# Minibinder design against a Bacteroidota collagen-like protein

Target, a collagen-like protein from Bacteroidota: MKETVKFFTIFCMAWGLFSCGGDDGEVGPQGPQGNQGPQGIQGEAGTANVTYSDWMSVNYLSGGAQQNNIMGLEIFKGSEFNLDTDVALVYGRKNSGTNAGVYALPFSLNSQSEYYYYVLAEGTGGTHLQVRVTTTDGGTNLFTYFDEYRYVVIPGGTAASAKSSTKGGISQAAPDYTKMNYGEIAKLFNISE

Starting binder: MWERLKAINAELEEIMKGLSPEDRAELERLANAATQEYADHPEGEKAYRRYQELRAEYAPRVQ

Here is the predicted structure of the unmutated complex.
């Protein structure tokens, strides 16, 4: 019973012992019920605990040029994310142009004096996963390099068992996921699209 | 909270369009400081109150 933690509301199971119902591929709520990113999609059996979001259109707090801006991606409630053991990865997607592709954050765009990164910050409702963007020259920008963001969450106990199928049954130490590019992560965890 | 922060930022951006250049520049600076307040305190209530104060002060100045 590892469906979403949602609504299980109070005592259903593990994290969802408190009741989460369901099966979400949908937008999940966050704090107050708003348009929040969806709960991640559970992968195949070997990656059962890895979750990932849909590609989320860029939606910064301010629509104007700023020295700093922020986009909230998700709030993880209760024990949904353990800061000591779990890994969050964030990717930006540029959909068109010469450099179209998917890039891991943190990302430096030196030609525009822009820096794109992410944080996990504790706040109301739980652990907030946020993209943060800043200029590096004291100026202001709109931060339009990426069109969308996606996050991937890899729970601390997942990696060794999730990947055991690749090497003749011999268990291997988990790789450092922060050093893998998006294609490697998506293939490893069977992330669609 | 995120939706409330987004909505009030959109209102301030509309207010900015109707301000004198001096008032717009000042509101932009103050709104950016409130964005930093949210970065420092992601529960959002302090930043939201700052945005509300700015809306109340600057909305009447729209030409």
């Amino acid at each position: 019973m590892k469906e979403t933690v949602k609504f299980f509301t109070i005592f259903c199971m593990a994290w969802g012992l408190f009741s989460c119902g369901g099966d979400d591929g949908e937008v999940g709520p966050q704090g107050p019920q708003g348009n929040q990113g969806p709960q991640g999609i559970q992968g195949e059996a070997g990656t059962a605990n890895v979750t990932y979001s849909d590609w989320m259109s860029v939606n910064y707090l301010s629509g104007g040029a700023q020295q700093n801006n922020i986009m909230g991606l998700e709030i993880f409630k209760g024990s949904e994310f353990n800061l000591d053991t779990d890994v969050a990865l964030v990717y930006g997607r540029k959909n068109s142009g010469t450099n179209a592709g998917v890039y891991a954050l943190p990302f430096s765009l030196n030609s525009q004096s822009e820096y794109y990164y992410y944080v996990l910050a504790e706040g109301t409702g739980g652990t907030h996963l946020q993209v943060r963007v800043t200029t590096t020259d004291g100026g202001t920008n709109l931060f339009t390099y990426f069109d969308e963001y996606r996050y991937v969450v890899i729970p601390g106990g997942t990696a060794a068992s999730a990947k055991s199928s690749t090497k003749g049954g011999i268990s291997q130490a988990a790789p450092d996921y922060t050093k893998m590019n998006y294609g490697e992560i998506a293939k490893l965890f069977n992330i669609s699209e | 909270m995120w939706e409330r922060l987004k909505a009030i930022n959109a209102e301030l951006e509309e207010i900015m369009k109707g301000l004198s250049p001096e008032d717009r520049a000042e509101l932009e600076r103050l709104a950016n400081a409130a964005t930093q307040e949210y970065a420092d305190h992601p529960e959002g209530e302090k930043a939201y109150r700052r945005y509300q104060e700015l809306r109340a002060e600057y909305a009447p100045r729209v030409q």

All structures and binding effects here come from computer prediction, not measurement.

## p.Asn9Ser + p.Pro42Leu

Problem: What follows from putting serine in the binder's first helix and leucine in its loop?

Solution: Predicted binding is weaker, and the variant has no reliable placement. Binder Asn9 originally rests against target Leu61, and Pro42 against target Ala121. Shortening the former or losing the latter's rigid ring could be responsible.

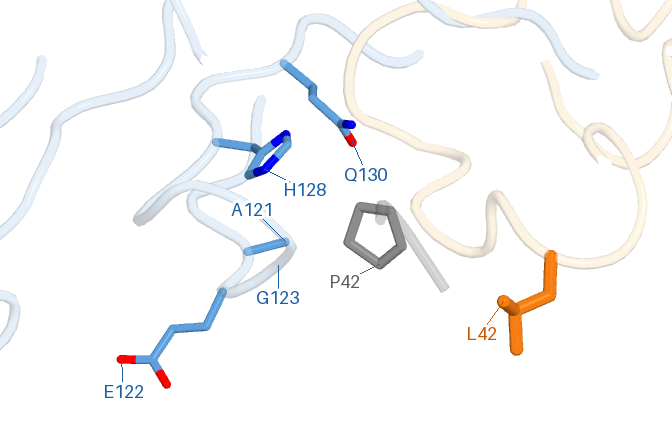
Replacement p.Pro42Leu near target Ala121 and His128, with the old side chain gray, the new one orange and target residues blue. The close-ups each come from a single predicted structure, whose polar contacts are dashed; only those that persist from model to model count as bonds in the text.

## p.Tyr38Ser

Problem: How does serine compare with tyrosine in the binder's second helix?

Solution: The variant is predicted to bind worse. Tyr38 lies against target Ile70, and with serine the binding arrangement becomes uncertain. A small polar group probably cannot cover that hydrophobic side chain.

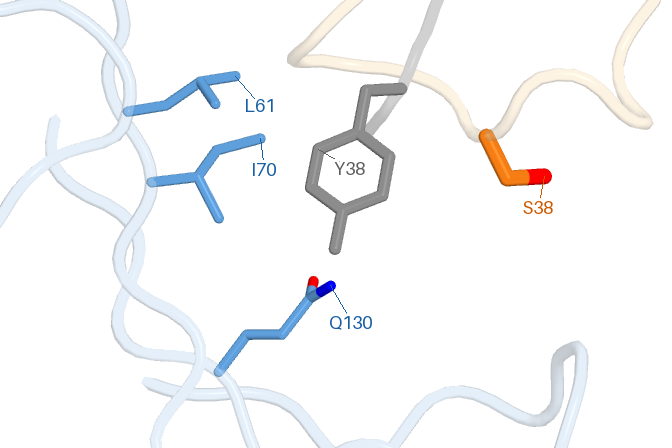
Replacement p.Tyr38Ser near target Leu61, Ile70 and Gln130.

## p.Thr35Asp

Problem: What does aspartate do at binder position 35, also in the second helix?

Solution: It weakens predicted binding, leaving no dependable model of the complex. Thr35 touches target Leu61 and Ile70, nonpolar neighbors that would poorly accommodate a charge.

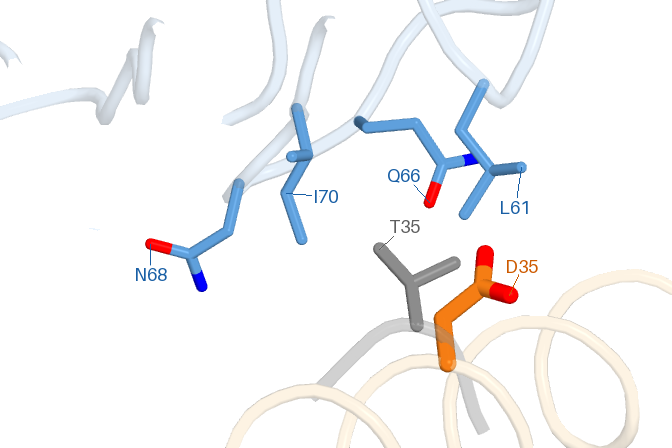
Replacement p.Thr35Asp near target Leu61 and Ile70.

## p.Gln52Lys

Problem: What is the effect of lysine in the binder's third helix?

Solution: Predicted binding is weaker, with the binder's placement in doubt. Gln52 has no lasting contact with the target, so contacts do not explain this.

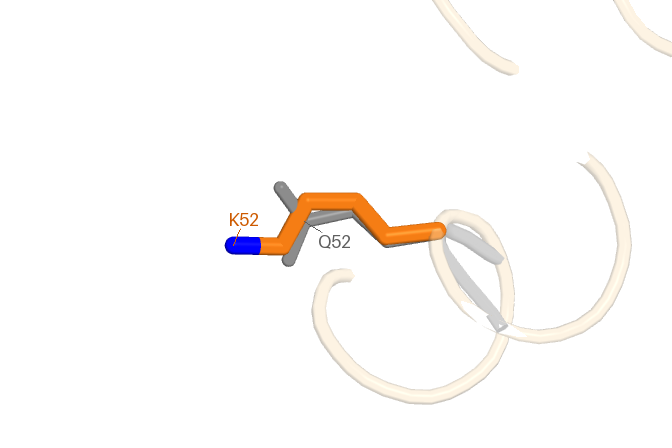
Replacement p.Gln52Lys, with no target residue close enough to draw.

## p.Met1Phe + p.Asn9His

Problem: How do aromatic side chains fare at the binder's N-terminus and in its first helix?

Solution: Predicted binding is much stronger, and this variant becomes the running best. His9 keeps asparagine's contact with target Leu61 and also reaches Ser62, while neither Met1 nor Phe1 steadily touches the target.

Binder Trp2 and Glu3 gain hydrogen bonds to target Asn59, and binder Leu5 meets target Leu61, although binder Glu13 stops resting against target Gly63. The histidine ring may seat the helix better, but neither replacement is tested alone.

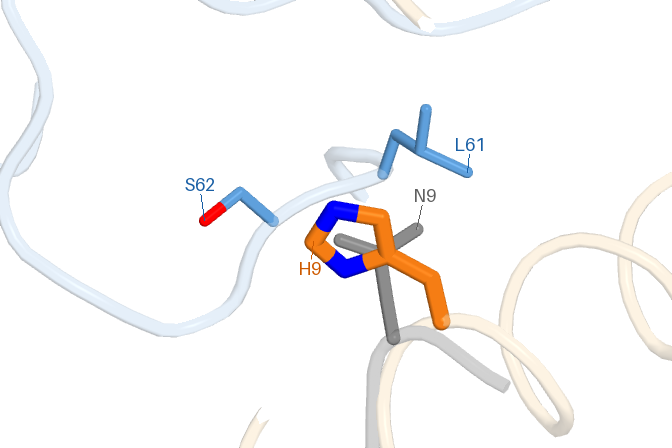
Replacement p.Asn9His beside target Leu61 and Ser62.

## p.Gly44Pro

Problem: What happens with proline at the start of the binder's third helix?

Solution: The variant is predicted to bind far better and is the new running best. Gly44 only grazes target Thr124, whereas Pro44 sits against target His128. Proline plausibly supplies both a nonpolar surface and a stiffer backbone. The gain comes despite binder Tyr38 and Ala39 losing contact with target Ile70, and binder Lys6 losing its hydrogen bond to the target's Tyr60 backbone.

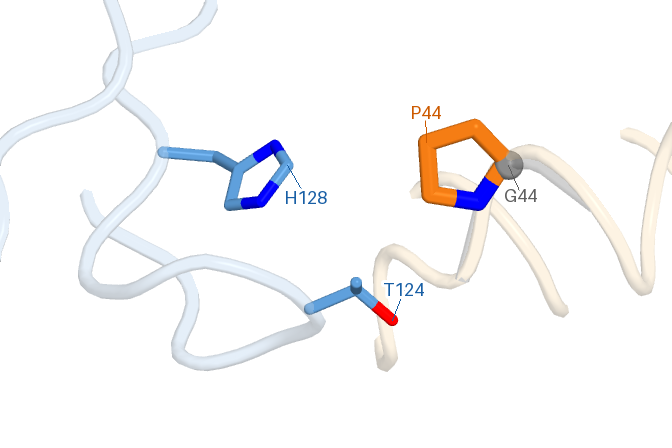
Replacement p.Gly44Pro near target Thr124 and His128.

## p.Trp2Ser + p.Leu5Phe

Problem: What if the binder's first helix loses one aromatic side chain and gains another?

Solution: Predicted binding is far weaker, with no trustworthy pose. Trp2 covers target Leu61, Ile70, Met71 and Gly72 and hydrogen-bonds to the Asn59 backbone, while binder Leu5 only brushes Leu61. Losing tryptophan is the likelier cause, though Phe5 may contribute.

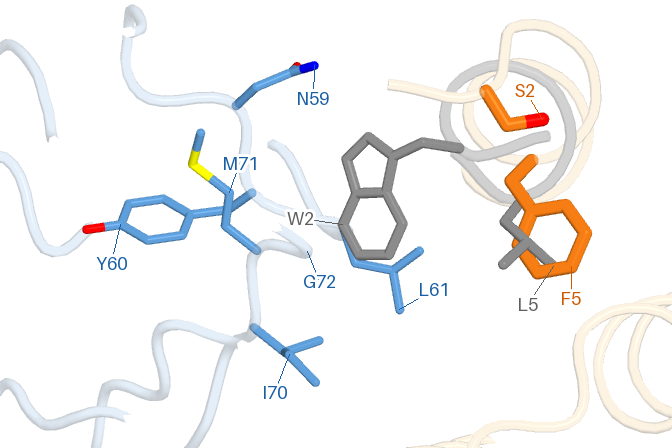
Replacements p.Trp2Ser + p.Leu5Phe near target Asn59, Leu61, Ile70 and Met71.

## p.Leu5Ile + p.His41Trp

Problem: How does the binder fare with isoleucine in its first helix and tryptophan in its loop?

Solution: It is predicted to bind much worse. Ile5 meets target Leu61 more fully than leucine does, and Trp41 lies against target Glu122 and Gly123, where histidine only skims Glu122. However, the binder shifts, losing hydrogen bonds from its Glu3, Glu13 and Ala39 to target Asn59, Ser62 and Gln130, respectively. These losses apparently outweigh the added packing.

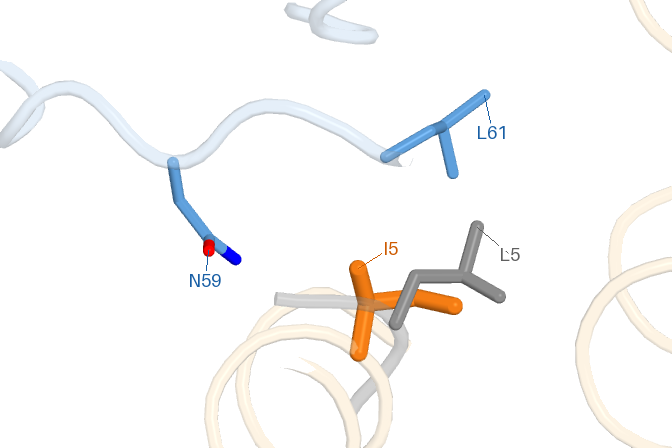
Replacement p.Leu5Ile near target Asn59 and Leu61.

## p.Lys6Leu + p.Ala39Asn

Problem: What comes of leucine in the binder's first helix and asparagine in its second?

Solution: Much weaker binding is predicted, and the pose is unresolved. Lys6 lies along target Asn59, Tyr60 and Leu61, making a hydrogen bond to Asn59 that a leucine side chain cannot form. Binder Ala39 bonds through its backbone to target Gln130 and Arg132, an approach asparagine might disturb.

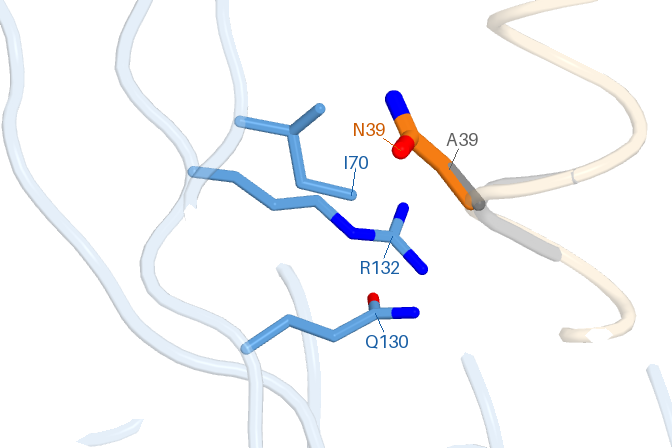
Replacement p.Ala39Asn near target Ile70, Gln130 and Arg132.

## p.Glu43Leu

Problem: How does a hydrophobic side chain do at binder loop position 43?

Solution: Predicted binding is far weaker. Glu43 hardly reaches target Thr124, while Leu43 contacts both Gly123 and Thr124. Binder Lys6 and Tyr38 regain their earlier contacts, but hydrogen bonds from binder Glu3, Glu13 and Ala39 to target Asn59, Ser62 and Gln130 disappear. Closer packing here may pull other parts of the interface out of alignment.

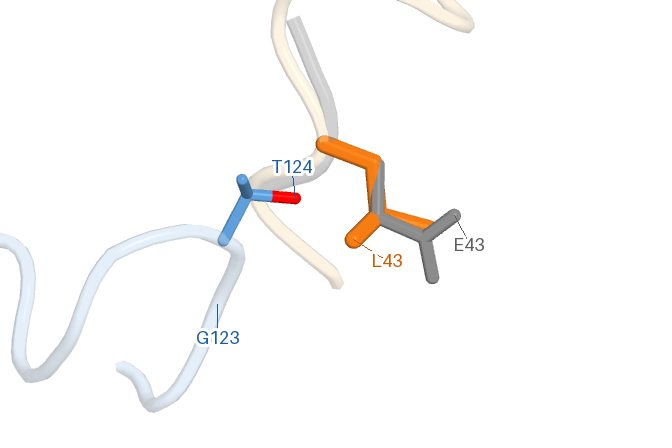
Replacement p.Glu43Leu beside target Gly123 and Thr124.

## p.Ala39Leu + p.Glu43Gln

Problem: What about leucine in the binder's second helix and glutamine in its loop?

Solution: This variant is predicted to bind far worse. Leu39 reaches target Ile70 and keeps its backbone bond to Arg132, but loses the one to Gln130. Gln43 settles closer against target Thr124.

Although binder Phe1, Trp2 and Lys6 gain contacts, binder Asp40 loses its salt bridge to target Arg132, and binder Glu3 and Glu13 lose their hydrogen bonds. Packing again seems a poor exchange for polar links.

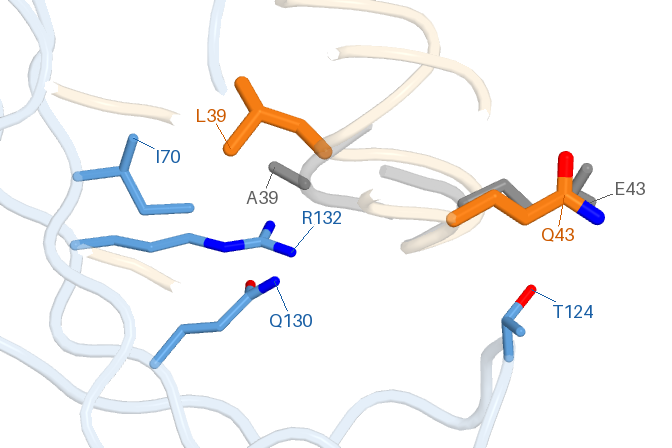
Replacements p.Ala39Leu + p.Glu43Gln near target Ile70, Thr124, Gln130 and Arg132.

## p.Thr35Tyr

Problem: What does an aromatic ring do at position 35 in the binder's second helix?

Solution: It makes predicted binding much weaker. Thr35 touches target Leu61, whereas Tyr35 meets target Phe11, Trp15 and Ile70. The binder moves, and its Trp2 loses contact with target Gly72. Taken with the aspartate variant, this suggests the site suits a small, uncharged side chain.

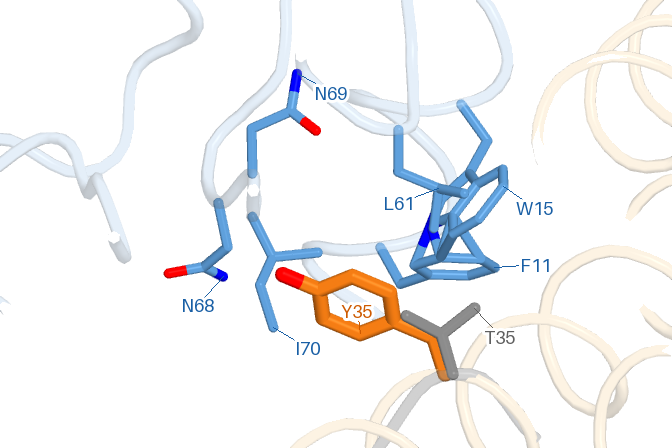
Replacement p.Thr35Tyr near target Phe11, Trp15, Leu61 and Ile70.

## p.Ala39Phe + p.Glu43Phe

Problem: How do phenylalanines fare in the binder's second helix and loop?

Solution: The variant is predicted to bind much worse and cannot be placed reliably. Bulk may obstruct Ala39's backbone bonds to target Gln130 and Arg132, or disturb the loop where Glu43 skims target Thr124.

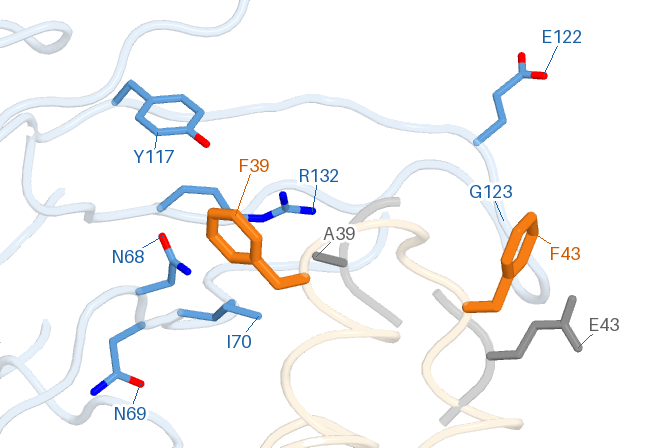
Replacements p.Ala39Phe + p.Glu43Phe near target Ile70, Glu122, Gly123 and Arg132.

## p.Lys6Arg + p.Glu43Arg

Problem: What do arginines do in the binder's first helix and loop?

Solution: Predicted binding is stronger, making this the running best. Arg6 retains lysine's contacts with target Asn59, Tyr60 and Leu61 and adds a hydrogen bond to the Tyr60 backbone, a good use of its guanidinium group. Arg43, like glutamate, only grazes target Thr124. The contacts point toward Arg6, but the charge reversal at 43 could also matter.

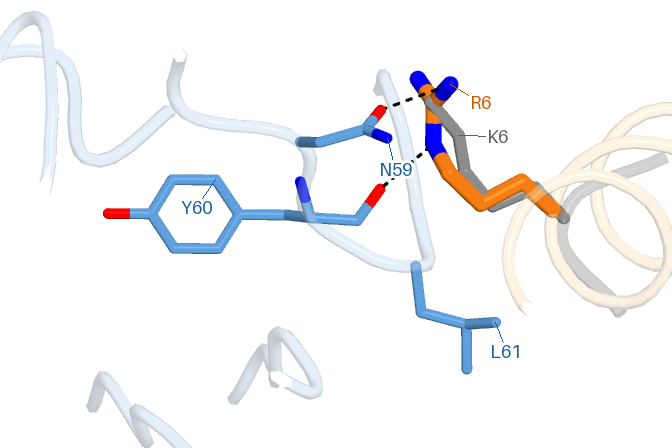
Replacement p.Lys6Arg beside target Asn59, Tyr60 and Leu61.

## p.Glu22Ala + p.Ala31Val

Problem: What is the effect of alanine and valine in the binder's second helix?

Solution: Predicted binding is essentially unchanged, and the running best stays. Neither position steadily contacts the target before or after replacement.

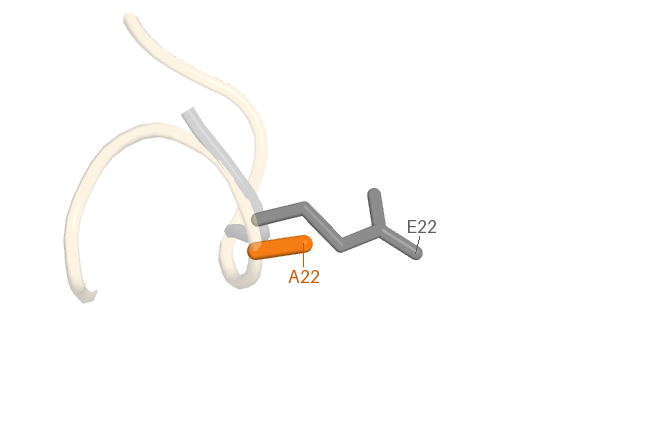
Replacement p.Glu22Ala, with no target residue close enough to draw.

## p.Thr35Tyr + p.Pro44Met

Problem: How does tyrosine in the binder's second helix combine with methionine in its third?

Solution: Predicted binding is far weaker, with no credible pose. The variant replaces both Thr35, which touches target Leu61, and Pro44, which rests against target His128. Tyr35 is already unfavorable alone, so methionine's share is unknown.

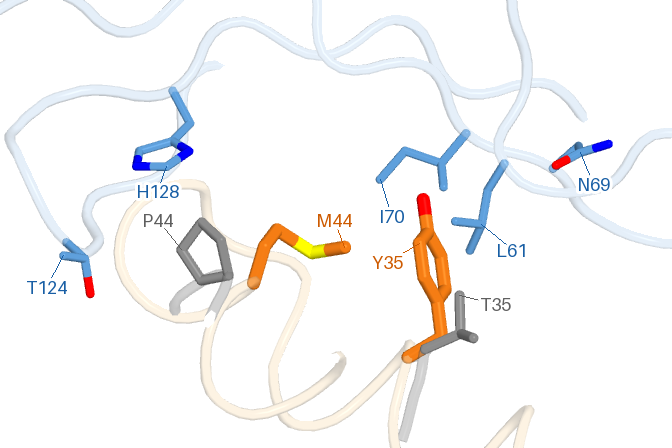
Replacements p.Thr35Tyr + p.Pro44Met near target Leu61, Ile70, Thr124 and His128.

## What this target wants from a binder

The best design carries p.Met1Phe + p.Lys6Arg + p.Asn9His + p.Glu43Arg + p.Gly44Pro. It has a confidently modelled interface and is predicted to bind far better than the starting binder.

Final binder: FWERLRAIHAELEEIMKGLSPEDRAELERLANAATQEYADHPRPEKAYRRYQELRAEYAPRVQ

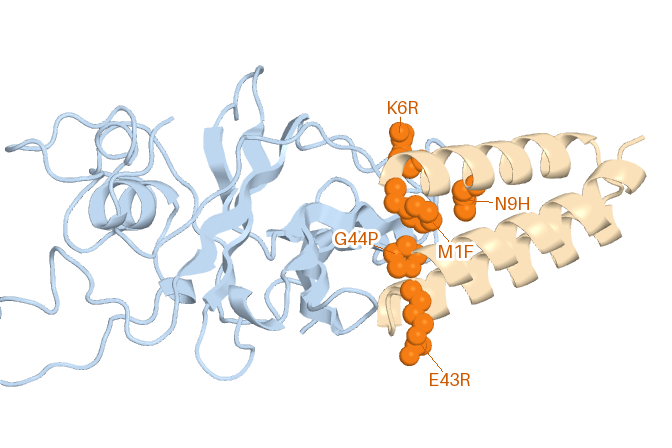
The final complex, with the target pale blue, the binder pale orange and side chains that differ from the start as orange spheres.

Around target Leu61 and Ile70, the predictions favor large rings at binder Trp2 and Tyr38, with a small, uncharged Thr35. Along the target loop from Asn59 to Ser62, they favor hydrogen-bonding side chains at binder Glu3, Arg6 and Glu13, with His9 lying against that loop.

Further along the binder, they favor a small Ala39, whose backbone bonds to target Gln130 and Arg132, and an acidic Asp40 paired with Arg132. Rigid binder prolines at 42 and 44 meet target His128, with Pro42 also touching Ala121 and Gly123 and forming a backbone hydrogen bond to Thr124. Of the retained replacements, only Pro44 is tested alone.

The predictions argue against aspartate or tyrosine at binder position 35, serine at 38 and leucine at 43. Paired replacements also caution against shrinking Trp2 or enlarging Ala39. Above all, they disfavor extra packing that comes at the cost of existing hydrogen bonds and the salt bridge.